# Redesigning a minibinder for a bacterial peptidase A2 domain-containing protein

Target sequence: MAASARRPDRRQPGPRAFPYDTHRSPPAPVLPVRLGPPRAEPATAVAALVDSGADVTVLPEGLPQALGLPQVGEVTVRGVAGTARVPVFAARVEAAGRRWIAEVVGVGGEALLGRDLLNHWVVTLDGPRRSLHLRAYGLAAAPDAGTMPY

Starting binder: MADFDITIESDERLQDIVFDGRPVYQRVLNLKARIPEHGTRPVDAVLVLVIDEDGNILDERLFMPLDFSNSLSDDQKEDLKEKLKEIVEEIQ

A model of the two together, with the target as the first chain:
Amino acid sequence: MAASARRPDRRQPGPRAFPYDTHRSPPAPVLPVRLGPPRAEPATAVAALVDSGADVTVLPEGLPQALGLPQVGEVTVRGVAGTARVPVFAARVEAAGRRWIAEVVGVGGEALLGRDLLNHWVVTLDGPRRSLHLRAYGLAAAPDAGTMPY
Amino acid sequence: MADFDITIESDERLQDIVFDGRPVYQRVLNLKARIPEHGTRPVDAVLVLVIDEDGNILDERLFMPLDFSNSLSDDQKEDLKEKLKEIVEEIQ
């Protein structure tokens, strides 16, 4: 019996799996996201549509204000009908067991998770299984403390 | 001229993320900032540092209310930059 047969405790974060939202047609990859002011625990949950075509993460118009997020800037957004200046807000974001401070905008009618946040993961859209997979990138092993479970 | 009075209320590490293809983390400082020439309440601000595995700061962002930022003169903006630089040097 080898006393040191156990591998070093280099936990690799495994992919986290999230079911598609089957109330959408066709079913769509959504990620539960908690949001709040940058200085507070994020208390409000939204389901954000995974949208690799979006440069920036957006929330429904008016939601950042209702959450009390501080406006920290402005940005120009482009759409089919032209361009507009919209306010930018700071938020504390929690998703897939990770937390960070990010900027968000309030535009349109639904929450979209854009590349500004998606690029934190290796993202797999498993359409046949209707499953979204997120895998952390860059660290060979997750430490015991501070590593989010699957 | 007028110096900012900046107080660090908290200093926390948020979880590891990726920035510019590199593994990094955010160090988040909750700050109170006050212009001494006013008798006004301190303004809530958040300084976010993006830090790599070696402890190098790759990016810094100060988040504060836009109306407060817009109220600052050019001299006050420069003073704020210098004060933030002092804070960053002190916490490293």

All structures and binding changes here are computed predictions, and none has been confirmed by measurement.

## Gln15 to Ser, Asp16 to Pro, Asp20 to Glu

Q: On the binder's first strand, Gln15 and Asp16 contact target Arg98, and Asp16 also meets target Leu139. Loop residue Asp20 has no steady partner. How does this trial compare with the start?

A: It is predicted to bind more tightly and becomes the current lead. Ser15 and Pro16 make backbone hydrogen bonds along target Arg98, Arg99 and Trp100, while Glu20 stays free. Small serine and rigid proline may help the strands pair closely.

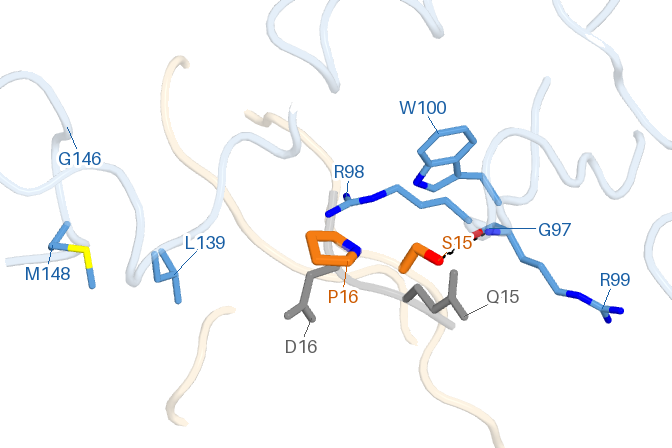
Gln15 to Ser and Asp16 to Pro near target Arg98, Arg99 and Trp100, with old side chains gray, new ones orange and target residues blue. The close-ups each come from a single predicted structure, whose polar contacts are dashed; the text follows the consensus of the predictions, so the two can differ.

## Asn30 to Met, Val46 to Tyr, Phe63 to Leu

Q: In the binder's sheet, Asn30 touches target Arg39; Val46, target Pro38 and Arg39; and Phe63, target Val72, Ala90, Ile101 and Glu103. Beneficial, detrimental or neutral?

A: Beneficial, by prediction, so these changes join the current lead. Met30 covers target Pro38 and Arg39, Tyr46 spans Pro38 and Pro70, and Leu63 keeps Val72 and Glu103. Nonpolar packing against the prolines may help, though no change is tested alone.

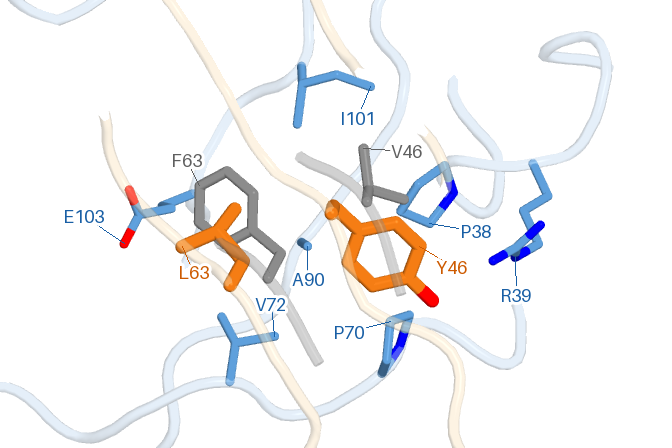
Phe63 to Leu and Val46 to Tyr near target Pro38, Pro70, Val72 and Glu103.

## Arg41 to Asn, Met64 to Ile, Leu84 to Ile

Q: Binder loop residue Met64 grazes target Gln71 and Val72. Arg41 (loop) and Leu84 (helix) have no steady partners. True or false: this trial weakens binding?

A: False; predicted binding barely shifts, and the current lead stays. The replacements remain just as peripheral, which probably explains it.

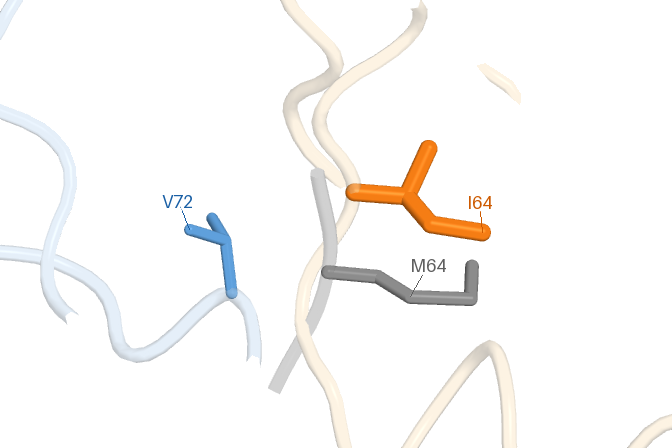
Met64 to Ile beside target Val72.

## Arg61 to His, Pro65 to Tyr, Leu66 to His

Q: The binder's fourth-strand Arg61 forms a salt bridge with target Glu103. Loop residue Pro65 brushes target Gln71, and helical Leu66 lies against target Gln71, Gly73 and Glu74. What happens to binding strength?

A: It is predicted to be essentially unaffected, so nothing carries forward. The salt bridge goes, Tyr65 reaches target Pro70, and His66 keeps Leu66's backbone bond to Gln71. Gains and losses may cancel.

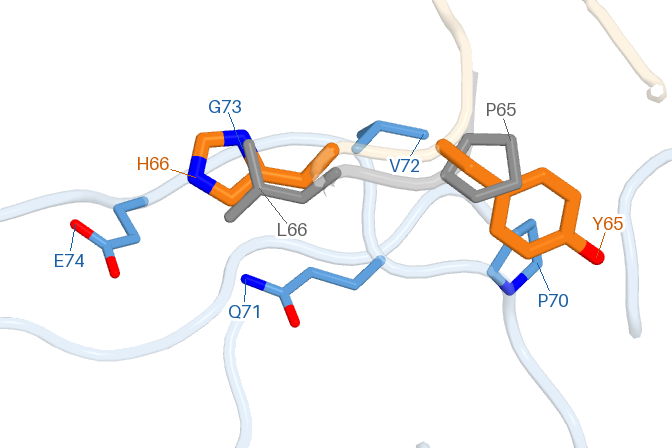
Leu66 to His and Pro65 to Tyr along target Pro70 through Glu74.

## Ser15 to Asn, Val48 to Ala, Leu63 to Ala

Q: Binder Ser15 hugs target Arg98 through Trp100. In the sheet, Val48 touches target Ile101, and Leu63 touches target Val72 and Glu103. How does this variant compare with the current lead?

A: It is predicted to bind more weakly and is dropped. Asn15 loses target Trp100, Ala48 loses Ile101, and Ala63 keeps only Val72. The alanines are probably too short to fill the interface.

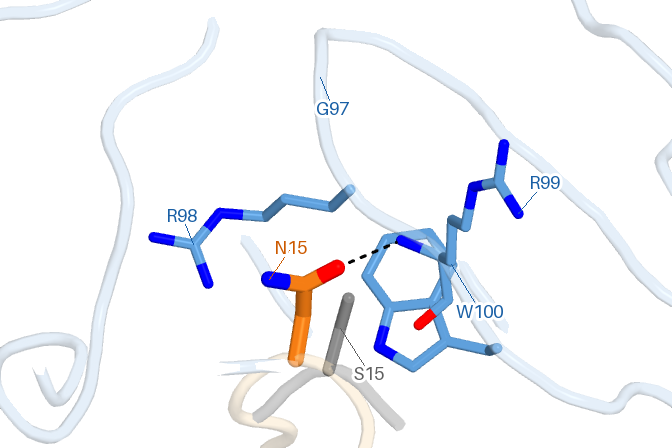
Ser15 to Asn beside target Gly97 through Trp100.

## Arg13 to Leu, Ser15 to Gln, Leu66 to Ile

Q: Binder Arg13, on the first strand, has no steady partner. Ser15 bonds to target Arg99 and Trp100, and Leu66 meets target Gln71, Gly73 and Glu74. Beneficial, detrimental or neutral?

A: Detrimental in the model, so the current lead stands. Leu13 only skims target Pro143, and Ile66 loses Glu74. Gln15 bonds to the target backbone, but both it and Pro16 lose their bonds to Trp100, suggesting poorer strand pairing.

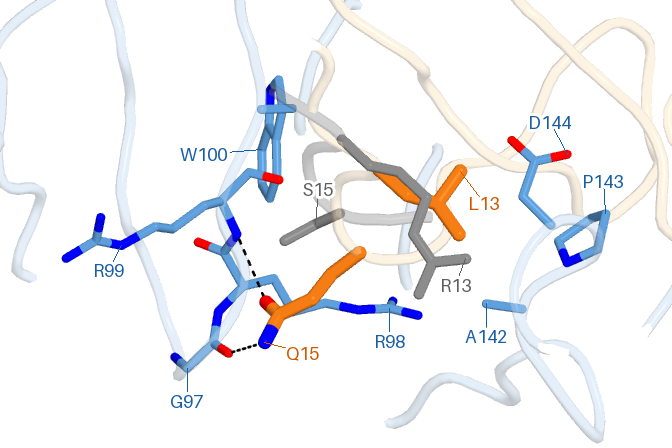
Ser15 to Gln and Arg13 to Leu near target Gly97 through Trp100 and Pro143.

## Ser15 to Ile, Val18 to Asn, Met30 to Asp

Q: Binder Ser15 pairs with target Arg99, Val18 on the same strand contacts target His120 and Tyr137, and Met30 covers target Pro38 and Arg39. True or false: binding weakens?

A: True; predicted binding falls sharply, and the variant is discarded. Ile15 hardly touches the target strand, Asn18 loses the backbone bond to His120, and Asp30 loses Pro38. Branched isoleucine, lacking serine's hydroxyl, may fit poorly.

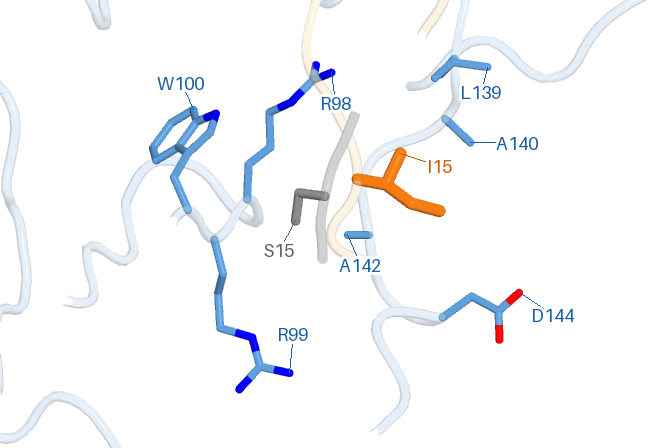
Ser15 to Ile near target Arg98, Arg99 and Trp100.

## Ser15 to Ile, Gln26 to Phe, Met64 to Gly

Q: Binder Ser15 bonds to target Arg99, second-strand Gln26 bonds to the backbone of target Ile101, and Met64 grazes target Val72. What is the impact on binding?

A: Predicted strength drops steeply, and the current lead stays. The model cannot place this variant reliably, so its contacts are unknown. Losing two hydrogen-bonding side chains is one possible cause.

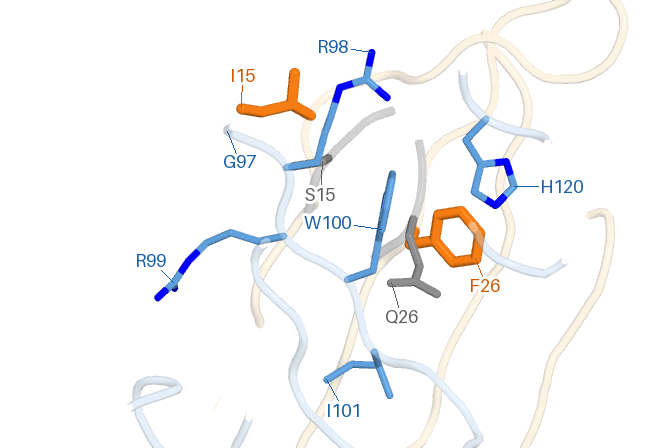
Ser15 to Ile and Gln26 to Phe near target Arg99, Trp100 and Ile101, with the variant laid onto the current lead's pose.

## Arg13 to Gln, Val48 to Trp, Met64 to Val

Q: Binder Val48 rests on target Ile101, while Arg13 and Met64 contribute little contact. How does this variant compare with the current lead?

A: It is predicted to bind far more weakly and is set aside. Gln13 and Val64 merely brush the target, and Trp48 has no steady partner. Tryptophan may be too bulky where valine fits.

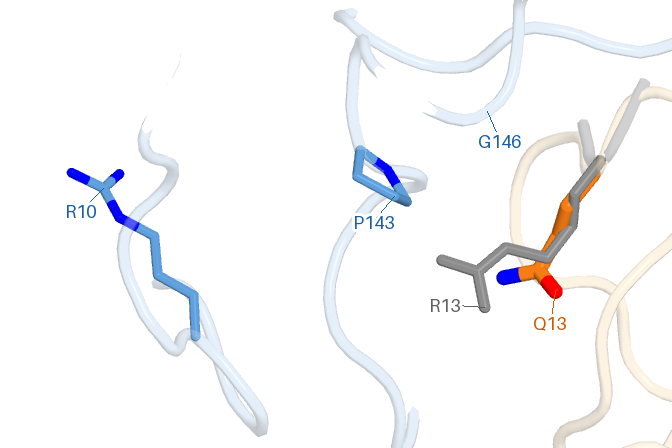
Arg13 to Gln near target Arg10, Pro143 and Gly146.

## Met30 to Trp, Tyr46 to Ile, Pro65 to Ser

Q: Binder Met30 covers target Pro38 and Arg39, Tyr46 spans target Pro38 and Pro70, and Pro65 skims target Gln71. Beneficial, detrimental or neutral?

A: Strongly detrimental, by prediction, and not kept. Ile46 loses target Pro70, and Ser65 stays marginal. Trp30 reaches target Ile101 while binder Val48 loses it, hinting at crowding.

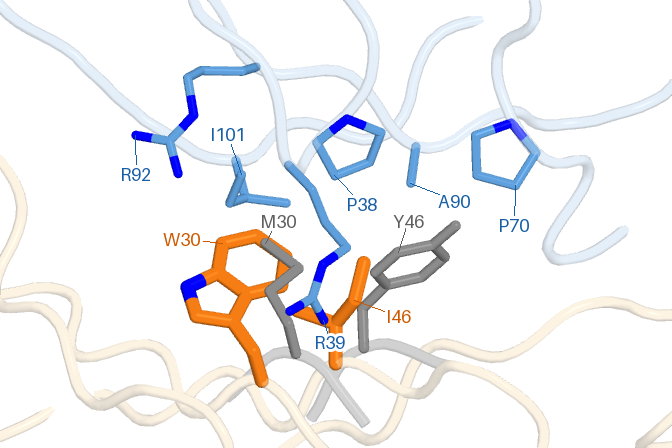
Met30 to Trp and Tyr46 to Ile near target Pro38, Arg39, Pro70 and Ile101.

## Glu9 to Trp, Arg13 to Trp, Leu66 to Tyr

Q: The binder's first-strand Glu9 forms a salt bridge with target Arg39, Arg13 is free, and Leu66 adjoins target Gln71. True or false: binding weakens?

A: True in the model, so the current lead remains. Trp13 reaches target Ala5 through Pro8, and Tyr66 adds Val72. These gains may not repay Trp9's lost charge pairing or binder Gln26's lost bond to target Ile101.

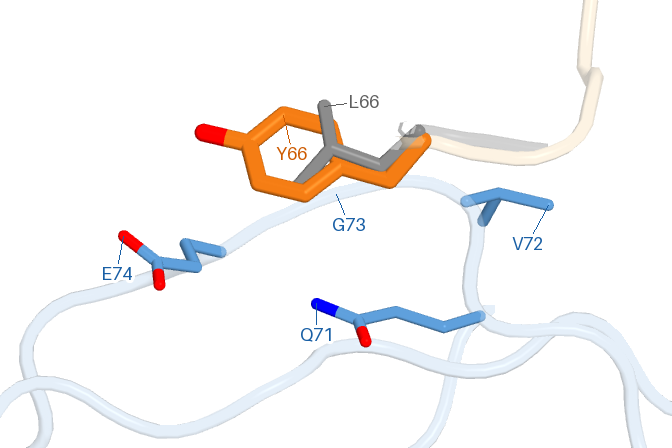
Leu66 to Tyr near target Gln71 through Glu74, with the old binder laid onto the new pose.

## Ser15 to Gln, Tyr25 to Gln, Leu66 to His

Q: Binder Ser15 pairs with target Arg99, second-strand Tyr25 has no steady partner, and Leu66 bonds to target Gln71. What happens to binding strength?

A: It is predicted to decrease greatly, so none of this is kept. Gln25 stays free, and His66 holds the bond to target Gln71. Since His66 was tolerated in an earlier combination, suspicion falls on Gln15, which loses backbone pairing, though Gln25 could disturb the fold.

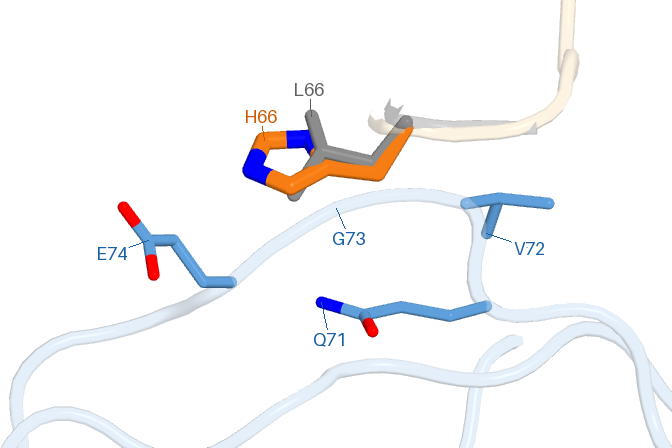
Leu66 to His beside target Gln71 through Glu74.

## Leu31 to Tyr, Asp44 to Ile, Tyr46 to Ile

Q: In the binder's sheet, Leu31's backbone and Asp44's charge both hold target Arg39, and Tyr46 spans target Pro38 and Pro70. How does this variant compare with the current lead?

A: It is predicted to bind more weakly and is dropped. Tyr31 loses the hydrogen bond, Ile44 cannot form a salt bridge, and Ile46 misses target Pro70. Arg39 likely needs its polar partners.

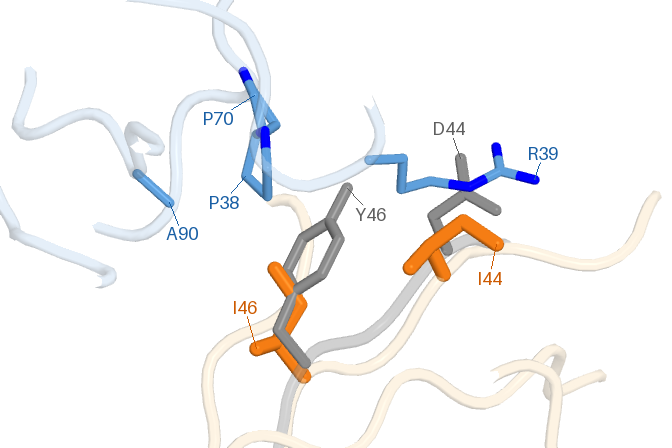
Tyr46 to Ile and Asp44 to Ile near target Pro38, Arg39 and Pro70.

## Arg13 to Trp, Ser15 to Gln, Arg61 to His

Q: Binder Arg13 is free, Ser15 bonds to target Arg99 and Trp100, and Arg61 pairs with target Glu103. Beneficial, detrimental or neutral?

A: Strongly detrimental in the prediction; the current lead holds. Trp13 again reaches the target's N-terminal stretch, but Gln15 makes no hydrogen bonds to the target and His61 forms no salt bridge. His61 appeared in a neutral trial, making Gln15 the likelier cause.

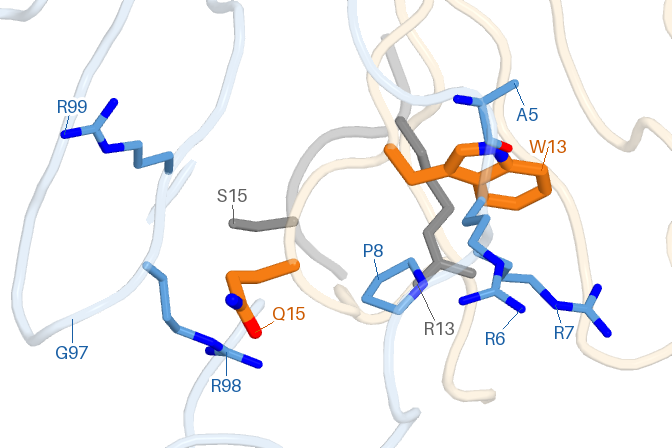
Ser15 to Gln and Arg13 to Trp near target Ala5 through Pro8 and Arg98.

## Ile17 to Tyr, Leu31 to Trp, Leu66 to Phe

Q: The binder's first-strand Ile17 sits against target Trp100 and His120, while Leu31 and Leu66 make backbone bonds to target Arg39 and Gln71, respectively. True or false: binding weakens?

A: True, as modelled, so the changes are discarded. All three aromatics keep those contacts, but binder Pro16 and Val18 lose their bonds to target Trp100 and His120. The larger Tyr17 may nudge its neighbors away.

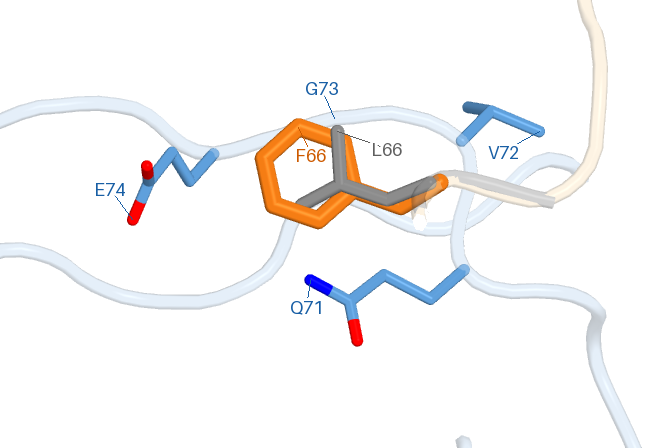
Leu66 to Phe beside target Gln71 through Glu74.

## Glu12 to Gln, Leu31 to Phe, Pro65 to Val

Q: The binder's first-strand Glu12 forms a salt bridge with target Arg92, Leu31 bonds to target Arg39, and Pro65 brushes target Gln71. What is the impact on binding?

A: Predicted strength decreases sharply, and the current lead stays. Gln12 keeps only a hydrogen bond to target Arg92, while Phe31 and Val65 alter little. Lost charge may matter, but the contacts do not fully explain so large a drop.

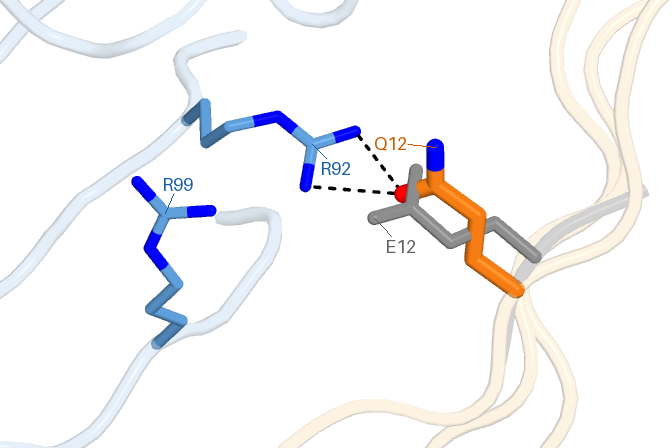
Glu12 to Gln near target Arg92 and Arg99.

## What this target wants

The best design combines Ser15, Pro16 and Glu20 with Met30, Tyr46 and Leu63. It has a confidently modelled interface and is predicted to bind far better than the start.

Final binder: MADFDITIESDERLSPIVFEGRPVYQRVLMLKARIPEHGTRPVDAYLVLVIDEDGNILDERLLMPLDFSNSLSDDQKEDLKEKLKEIVEEIQ

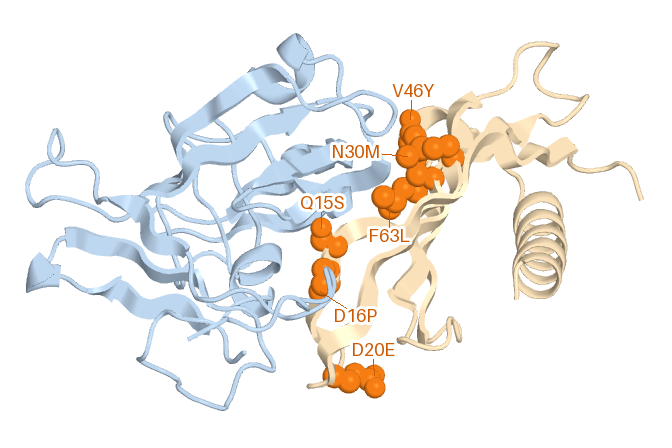
The final complex, with the target pale blue, the binder pale orange and changed side chains as orange spheres.

The predictions favor close backbone pairing with target Arg98 through Trp100, using small, polar Ser15 followed by Pro16. Every trial replacing that serine fares worse, although always alongside other changes. Nearby, binder Ile17 packs against target Trp100, and Gln26 bonds to target Ile101.

They also favor acidic binder residues at 9 and 44 for target Arg39, and at 12 for target Arg92. Nonpolar packing appears to need the right size: Met30 and Tyr46 at the target's prolines, Val48 at target Ile101, and Leu63 at target Val72. The binder's Arg61 salt bridge seems more negotiable.

The models argue against larger side chains at binder position 15, removing those acids, shortening Tyr46, and placing bulky aromatics at 17, 30, 31 or 48.